Substitutions in a minibinder against a Bacteroidota shikimate kinase

The binder covers a surface of shikimate kinase, from an unclassified Bacteroidota, that centers on the glycine-rich phosphate-binding loop and the lysine-bearing helix after it. On one side lie acidic residues and a small nonpolar patch, and on the other a broader nonpolar area bordered by arginines. All structures and binding effects described here are computed, not measured.

Target sequence: MLIFLTGFMGAGKTTAGKKVAALLNYTFIDLDALIEKQTGKTIPELFSISESHFRDIESKILVKTAEAKNAVIATGGGTPCFKDNMKWMNEHGVTVYIKLAAGSLFHRLATSKKDRPLLQKKGDVALMEYIMETLRYREVYYSQSKYTIKGEDLKPDALVKLIFEGEAQLK

Starting 65-residue minibinder: MMTEEEIIEDAEFYLDFMREFLELFNIYSPKVKRLYELRKRVVMTSKVTQEDYDEIMKLWNEVTQ

Folding the sequences together gives this model.
Amino acid sequence: MLIFLTGFMGAGKTTAGKKVAALLNYTFIDLDALIEKQTGKTIPELFSISESHFRDIESKILVKTAEAKNAVIATGGGTPCFKDNMKWMNEHGVTVYIKLAAGSLFHRLATSKKDRPLLQKKGDVALMEYIMETLRYREVYYSQSKYTIKGEDLKPDALVKLIFEGEAQLK
Amino acid sequence: MMTEEEIIEDAEFYLDFMREFLELFNIYSPKVKRLYELRKRVVMTSKVTQEDYDEIMKLWNEVTQ
Repeated sequence: MLIFLTGFMGAGKTTAGKKVAALLNYTFIDLDALIEKQTGKTIPELFSISESHFRDIESKILVKTAEAKNAVIATGGGTPCFKDNMKWMNEHGVTVYIKLAAGSLFHRLATSKKDRPLLQKKGDVALMEYIMETLRYREVYYSQSKYTIKGEDLKPDALVKLIFEGEAQLK
Repeated sequence: MMTEEEIIEDAEFYLDFMREFLELFNIYSPKVKRLYELRKRVVMTSKVTQEDYDEIMKLWNEVTQ
């Protein structure tokens, strides 16, 4: 079974994905790392060509994840929003939206132990507006996931339970 | 006080969110390239040394400055 994790970057997709994969004895795949491995280029290098170029490659490499029999795939924050990626993931596996509230993301970024000079120069309002605007746009795609779970204090075994109990009830 | 697991999760949060800055600001620099190299190692090994964490936070502060 393929499990695709969707949600905003920083929602814990990589952390939860590794833990869920370990609990299931599944392969863990980070889509960005797979893209870099397959292309021999870094994500920044691919974006520097163009976003359209990156999204074409991302979609092709996403399809290659179906070569794994049992995997948890952590997708990028934008992955569900481009091409037919969200539809493809729903057709080839189980999708889970790890949902963080905009306030939770903002709070974590605003309370980091560092100075935030870039974000402070634009103001805390600009950061909140960025997060809210991006999440509002992307919610249309993330909400097409088969399952949704709160990302705040997410437990890997709760995520496993949600998926497998949900799939069992559909049979 | 942060546990080893909390350090790993915190490092992954900043490394993942830096990718949003790439999409939003189209920032590409040697510091951003180094952060992606660190992300790759952390994702592949699930290990973050104190040295790694200190470097991640230093680069994050410099990139967001």

In the starting model, binder helix 1 places Phe13 and Phe17 against target Leu109 and forms several salt bridges. The following loop reaches target Pro44 and Tyr130, while helix 2 meets target Lys18 and Asp30. Each candidate is made from, and compared with, the best design so far, called the template.

1. D16L with T64I gives much lower predicted affinity. In the template, binder Asp16 on helix 1 grazes target Met9, Gly10 and Thr14, and binder Thr64 on helix 3 rests on target Leu118. The candidate cannot be placed reliably. Leucine may suit a phosphate-binding loop less well than aspartate does, but its effect cannot be separated from that of T64I.

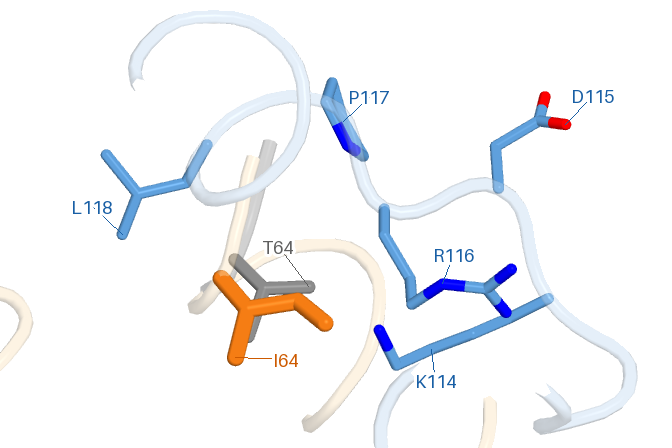
T64I laid onto the template's pose, with the old side chain gray, the new one orange and target Lys114 through Leu118 blue. Only one of the repeated predictions is pictured each time, with dashes for its possible hydrogen bonds; some don't hold up in repeat predictions, and the text doesn't count them.

2. E5V with V42I leaves predicted binding about the same, and the template stays. Binder Val5 on helix 1 gives up the glutamate's salt bridge to target Lys19, suggesting that this pair is dispensable. Binder position 42 on helix 2 keeps its hydrogen bond to target Lys18, which uses the binder's backbone and is available to either residue.

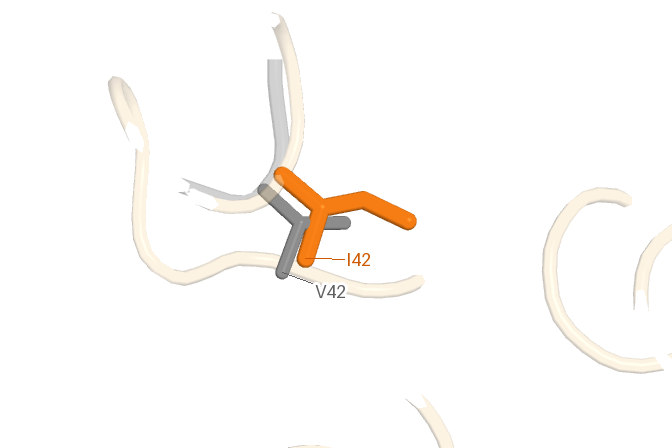
V42I, with no target residue near enough to be drawn.

3. D16F with L24M is predicted to weaken binding. A bulky ring replaces binder Asp16 beside target Gly10, and a more flexible chain replaces the loop residue Leu24, which lies against target Tyr130. No dependable pose emerges. Both candidates that make position 16 hydrophobic fare poorly, which hints at a preference for aspartate, although each carries a second substitution.

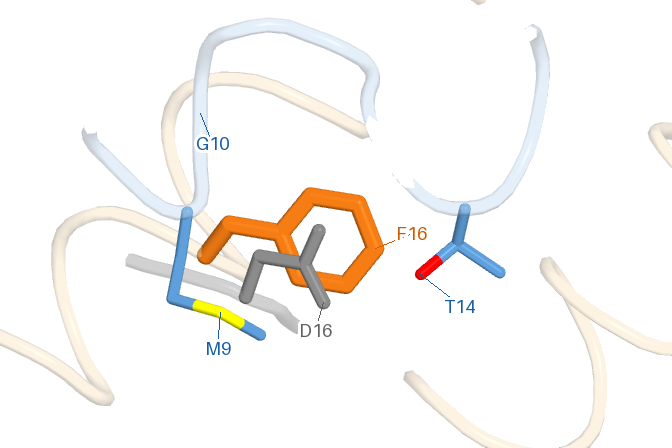
D16F with target Met9, Gly10 and Thr14.

4. The candidate carrying F13Y and V42T underperforms in silico. Binder Phe13 sits among target Gly10, Leu105, Arg108 and Leu109, where an added hydroxyl might lack room or a partner. Threonine could in principle retain the backbone bond from binder position 42 to target Lys18, but the modelled complex is too uncertain to check either idea.

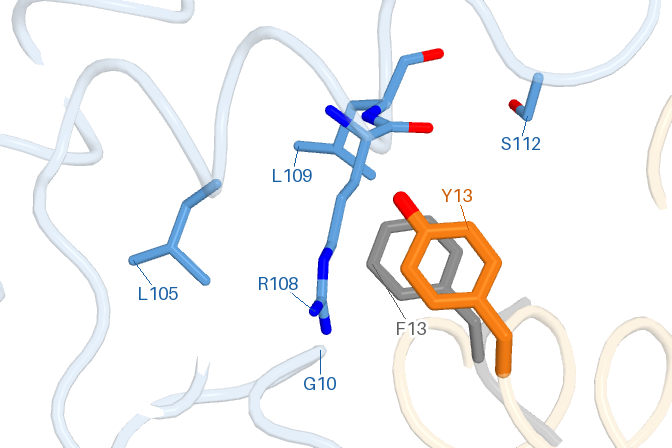
F13Y with target Gly10, Leu105, Arg108, Leu109 and Ser112.

5. E12K with L24F is disfavored by the calculation. Binder Glu12 on helix 1 hydrogen-bonds to target Thr15 and pairs with target Lys18, so a lysine here plausibly meets repulsion. L24F also enlarges the side chain facing target Tyr130. Without a reliable pose, the share of each is unknown.

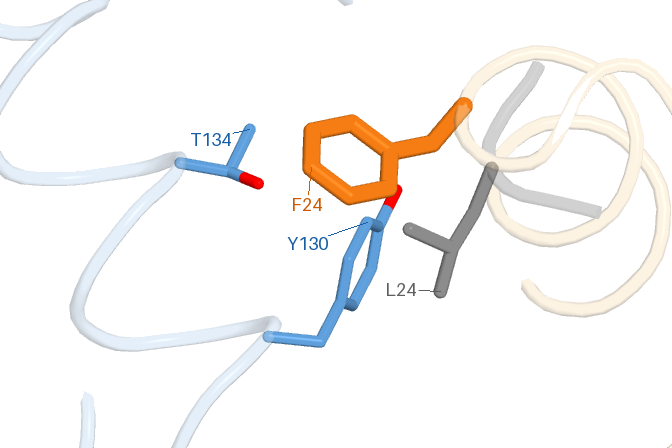
L24F with target Tyr130 and Thr134.

6. With F21K and V43M, predicted binding is weaker. Binder Phe21 in the loop contacts target Leu119, while binder Val43 on helix 2 touches target Asp30 and bonds through its backbone to target Lys18. The new contacts are unresolved. A charge facing nonpolar surface, or a longer chain replacing a compact valine, could each be costly.

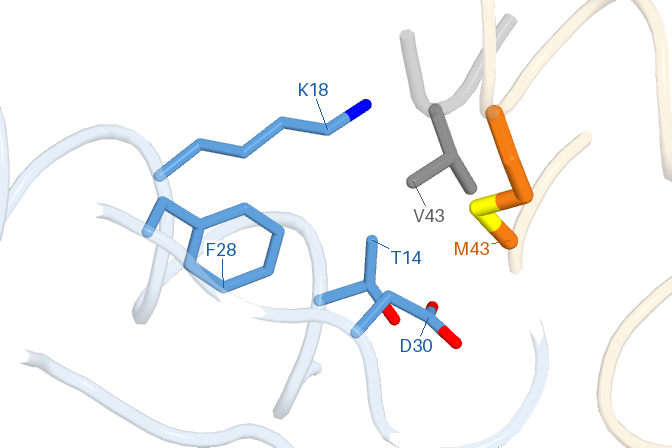
V43M with target Thr14, Lys18, Phe28 and Asp30.

7. F13E with R19E is predicted to weaken binding greatly. The first puts a carboxylate where the binder's ring meets target Leu105 and Leu109. The second reverses the helix 1 charge that pairs with target Asp32. No convincing complex results, and charge burial and repulsion are both reasonable explanations.

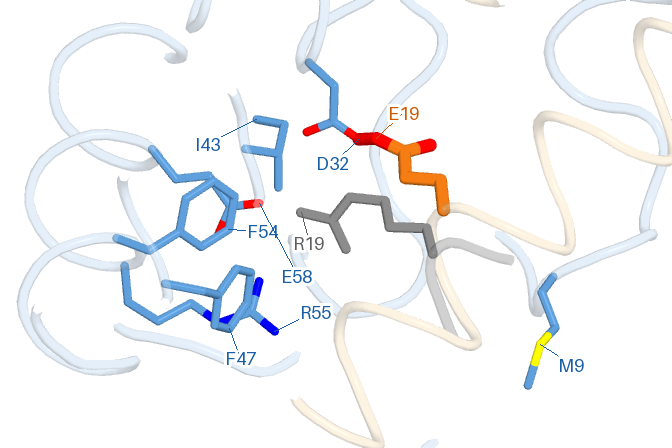
R19E with target residues including Asp32, Ile43, Arg55 and Glu58.

8. For E9F with F13L, predicted affinity is lower. Binder Glu9 on helix 1 lies against target Thr15 and makes a salt bridge to target Lys19 that phenylalanine cannot form. Binder position 13 stays hydrophobic but shrinks. The candidate's placement is uncertain, and the loss cannot be assigned to either substitution.

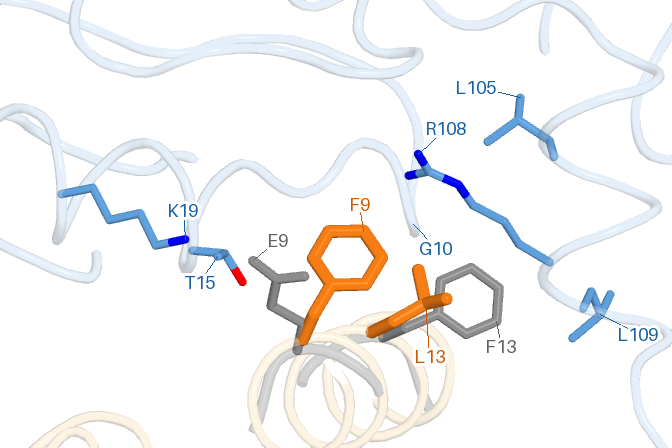
F13L and E9F with target Gly10, Thr15, Lys19, Leu105, Arg108 and Leu109.

9. E9R with E20Y performs about as well as the template in silico and is not kept. Binder Arg9 loses the bridge to target Lys19 and only brushes the surface. On helix 1, binder Tyr20 trades a salt bridge with target Arg138 for packing against target Tyr130, Ile131 and Thr134, with a hydrogen bond to the last. Binder Glu12 also exchanges target Lys18 for Gly12 and Thr14. Gains and losses appear to cancel.

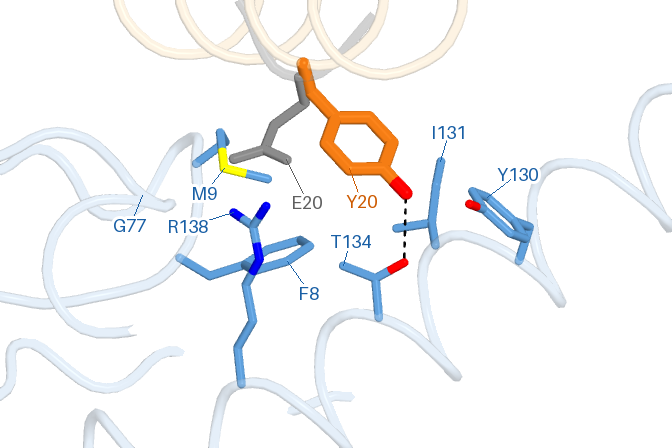
E20Y with target residues including Met9, Tyr130, Ile131, Thr134 and Arg138.

10. R19Q with L22K leaves predicted affinity essentially unchanged, so the template stands. Binder Gln19 replaces the salt bridge to target Asp32 with a hydrogen bond. In the loop, binder Lys22 lies on target Ile43 and Phe47, whereas leucine covers Ile43 and Pro44. The pose shifts, bringing binder Phe21 onto target Phe8, Tyr130 and Ile131, perhaps offsetting contacts lost by binder Glu23 and Leu24.

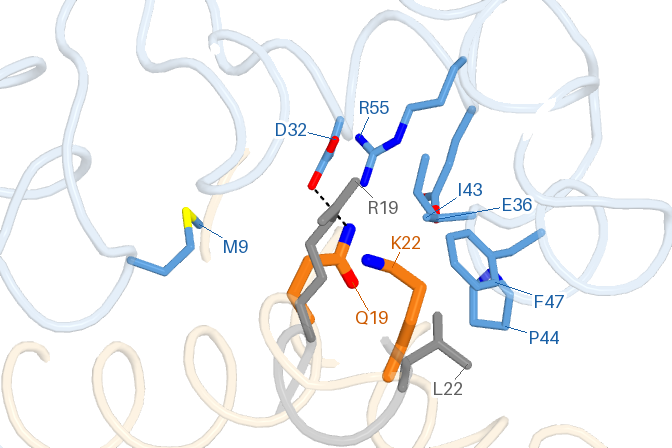
R19Q and L22K with target residues including Asp32, Glu36, Ile43, Pro44 and Phe47.

11. The calculation disfavors E23R with R39K. Binder Glu23 in the loop bridges target Arg55 and Arg138, so an arginine there would face like charges. R39K preserves the helix 2 charge that pairs with target Asp30 and seems the milder change, although no trustworthy pose is available to confirm this.

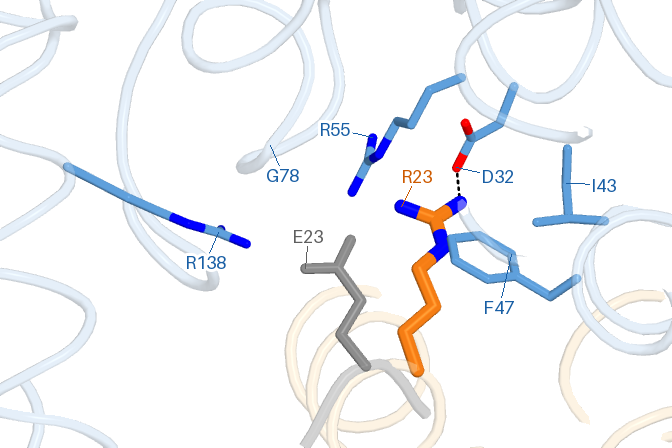
E23R with target residues including Phe47, Arg55 and Arg138.

12. L22V with K40E has no clear effect on predicted binding and is not carried forward. The smaller binder Val22 keeps target Pro44 but loses Ile43, and binder Glu40 on helix 2 sits near the like charge of target Glu36. New packing may compensate, with binder Leu24, Tyr28 and Val32 meeting target Thr134, Glu45 and Pro44, respectively.

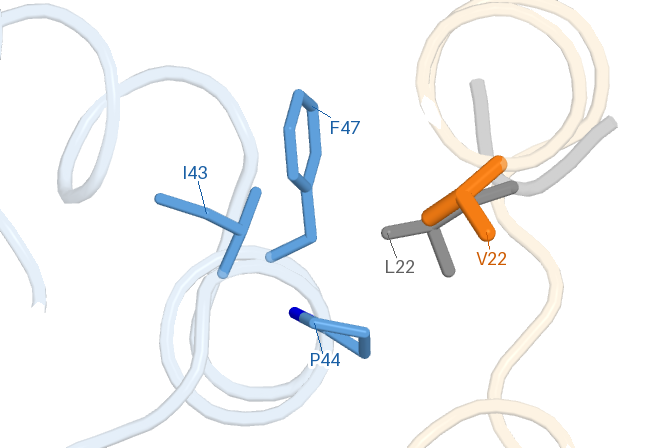
L22V with target Ile43, Pro44 and Phe47.

13. D10K with R39L gives much higher predicted affinity, and this candidate becomes the template. The salt bridges from binder Asp10 on helix 1 to target Arg108 and from binder Arg39 to target Asp30 both disappear, and neither new residue makes a lasting contact. The pose shifts, and binder Glu12 leaves target Lys18 to settle against target Gly12 and hydrogen-bond to the backbone of Lys13 and Thr14. Binder Glu9 loses target Thr15 and Lys19. Backbone amides arranged to hold phosphate should suit a carboxylate, so this reseating may contribute. It is unlikely to be the whole explanation, since candidate 9 shows part of the same movement without a gain, and neither substitution is tested alone.

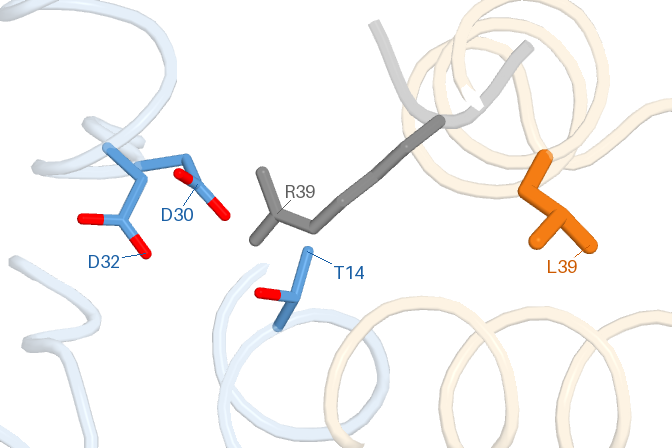
R39L with target Thr14, Asp30 and Asp32.

14. M2E with F13L underperforms the new template in silico. Binder position 2, near the amino terminus, has no persistent target contact before or after. Binder Leu13 keeps target Arg108 and Leu109 but lacks the ring's reach to Met9 and Gly10, and binder Phe17 loses target Leu109. Thinner packing across both positions may matter in this candidate, though an indirect effect of M2E is also possible.

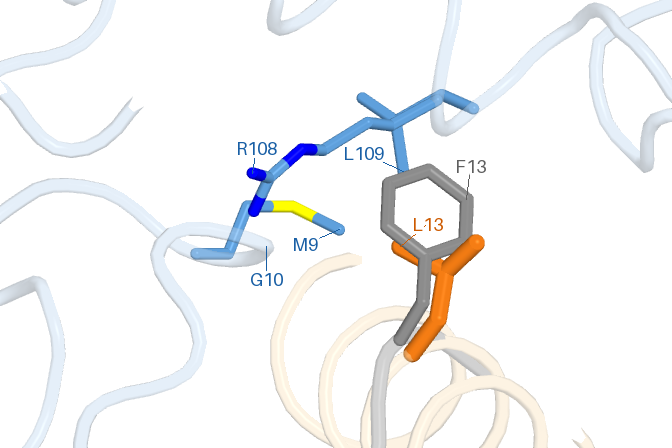
F13L with target Met9, Gly10, Arg108 and Leu109.

15. With E12H and R19K, predicted binding is much weaker. In the template, binder Glu12 hydrogen-bonds to the backbone of target Lys13, Thr14 and Thr15, an anion-binding arrangement that histidine would fill poorly. Binder Lys19 retains the charge that pairs with target Asp32. E12H is thus the likelier cause, but it is not isolated and the candidate has no well-defined pose.

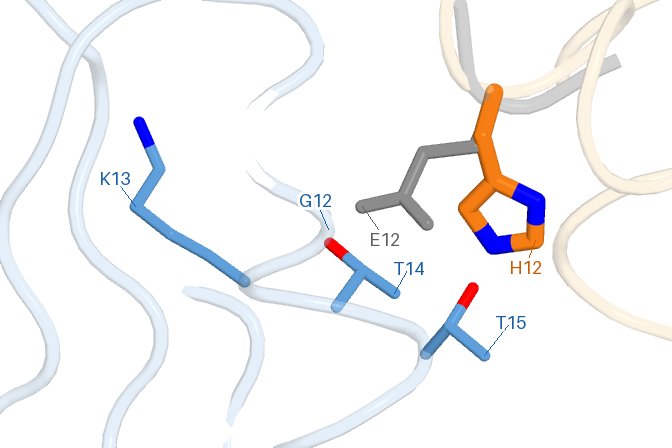
E12H with target Gly12, Lys13, Thr14 and Thr15.

16. I27V with W60Y lowers predicted affinity. Binder position 27 in the loop stays on target Pro44, and binder Tyr60 on helix 3 skims target Arg116, where tryptophan has no stable contact. Elsewhere, binder Phe17, Phe21 and Leu24 lose target Leu119, Leu127 and Leu118, respectively. These nonpolar losses appear to outweigh a new salt bridge from binder Lys10 to target Asp115 and contact between binder Leu22 and target Ile43.

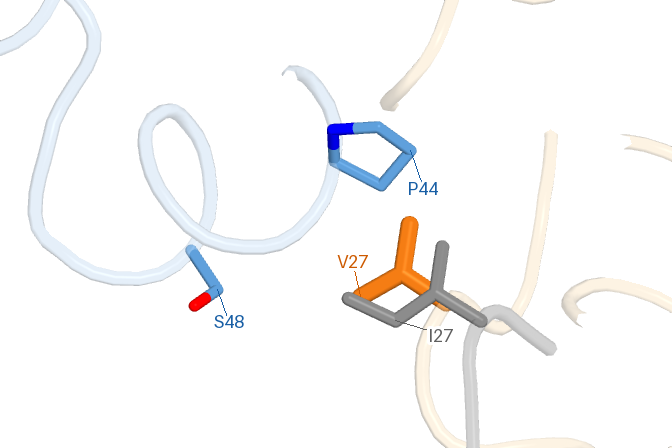
I27V with target Pro44 and Ser48.

17. F17L with M44F is disfavored by the calculation. Binder Leu17 retains target Met9 and Leu109 but no longer reaches Leu119. On helix 2, binder Phe44 keeps the backbone bond to target Lys18 but loses methionine's packing against target Asp30 and Ala33. Binder Phe21 and Phe25 also part from target Leu127 and Leu118, again suggesting that coverage of these leucines matters.

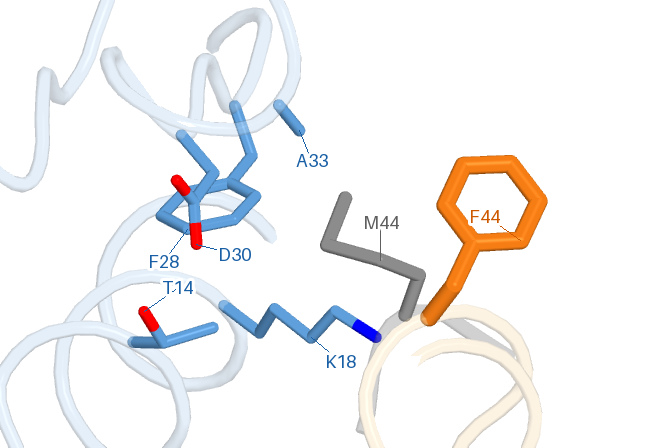
M44F with target Thr14, Lys18, Phe28, Asp30 and Ala33.

18. Y14L with L22P is predicted to strengthen binding, and both enter the template. On helix 1, binder Tyr14 only grazes target Ser112, and leucine makes no consistent contact. Binder Pro22 covers target Pro44 and Phe47, as leucine does. Binder Ile27 gains target Glu45, while binder Phe17 loses target Leu119. These contacts do not explain the gain, although proline may stiffen the loop in a suitable shape.

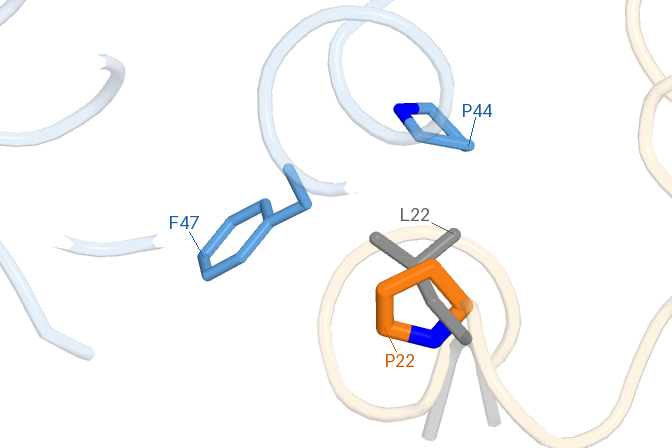
L22P with target Pro44 and Phe47.

19. F13L with Q65D outperforms the template in silico and replaces it. Binder Leu13 again keeps target Arg108 and Leu109 while losing Met9 and Gly10. The binder's terminal Asp65 gives up a backbone hydrogen bond to target Lys121 and lightly touches target Arg116 and Pro117. Binder Phe17 regains target Leu119, and target Lys122 gains packing from binder Phe21 and a salt bridge from binder Glu23. Because F13L also appears in the disfavored candidates 8 and 14, the benefit probably depends on Q65D or on the altered template.

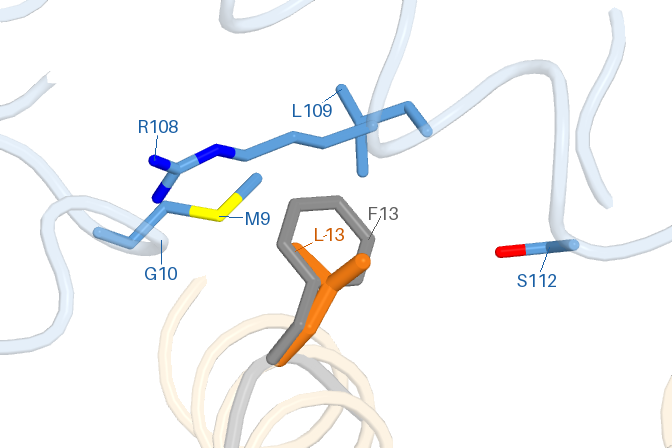
F13L with target Met9, Gly10, Arg108, Leu109 and Ser112.

Candidate 19 is the best design overall, carrying D10K, F13L, Y14L, L22P, R39L and Q65D. Its interface is modelled with confidence, and its predicted affinity is much higher than that of the starting design.

Final sequence: MMTEEEIIEKAELLLDFMREFPELFNIYSPKVKRLYELLKRVVMTSKVTQEDYDEIMKLWNEVTD

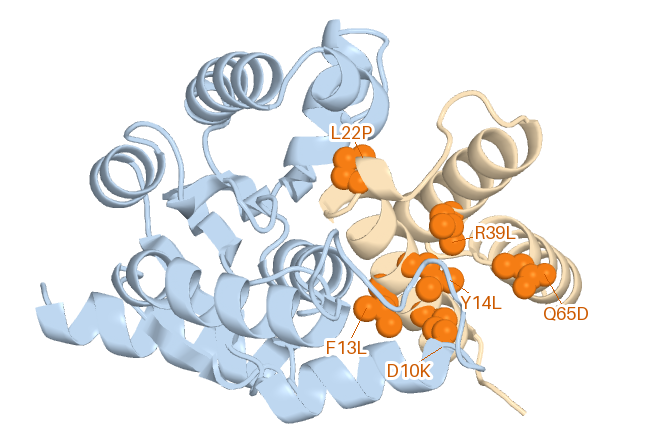
The final complex, with the target pale blue, the binder pale orange and side chains that differ from the start as orange spheres.

The predictions favor a binder that presents acidic side chains to the phosphate-binding loop. Binder Glu12 bonds to the backbone of target Lys13 through Thr15, and binder Asp16 to that of target Gly10. They also favor broad hydrophobic coverage nearby: phenylalanine or, depending on context, leucine at binder position 13 against target Arg108 and Leu109, aromatic rings at binder positions 17 and 21 over target Met9, Leu119, Leu127 and Tyr130, and binder Leu24 and Phe25 on target Leu118. Binder position 22 tolerates several side chains, with proline on target Pro44 and Phe47 in the best design. Binder helix 2 adds backbone bonds to target Lys18, binder Arg19 and Lys40 pair with target Glu36, and binder helix 3 covers target Arg116, Leu118 and Leu119.

The calculations disfavor candidates that replace binder Glu12, make position 16 hydrophobic, put a charge at 13 or 21, reverse the charge at 19 or 23, or broadly uncover the target's leucines. Salt bridges from binder positions 5, 9, 10 and 39 appear expendable. Since every candidate carries two substitutions, these preferences for individual positions remain inferences.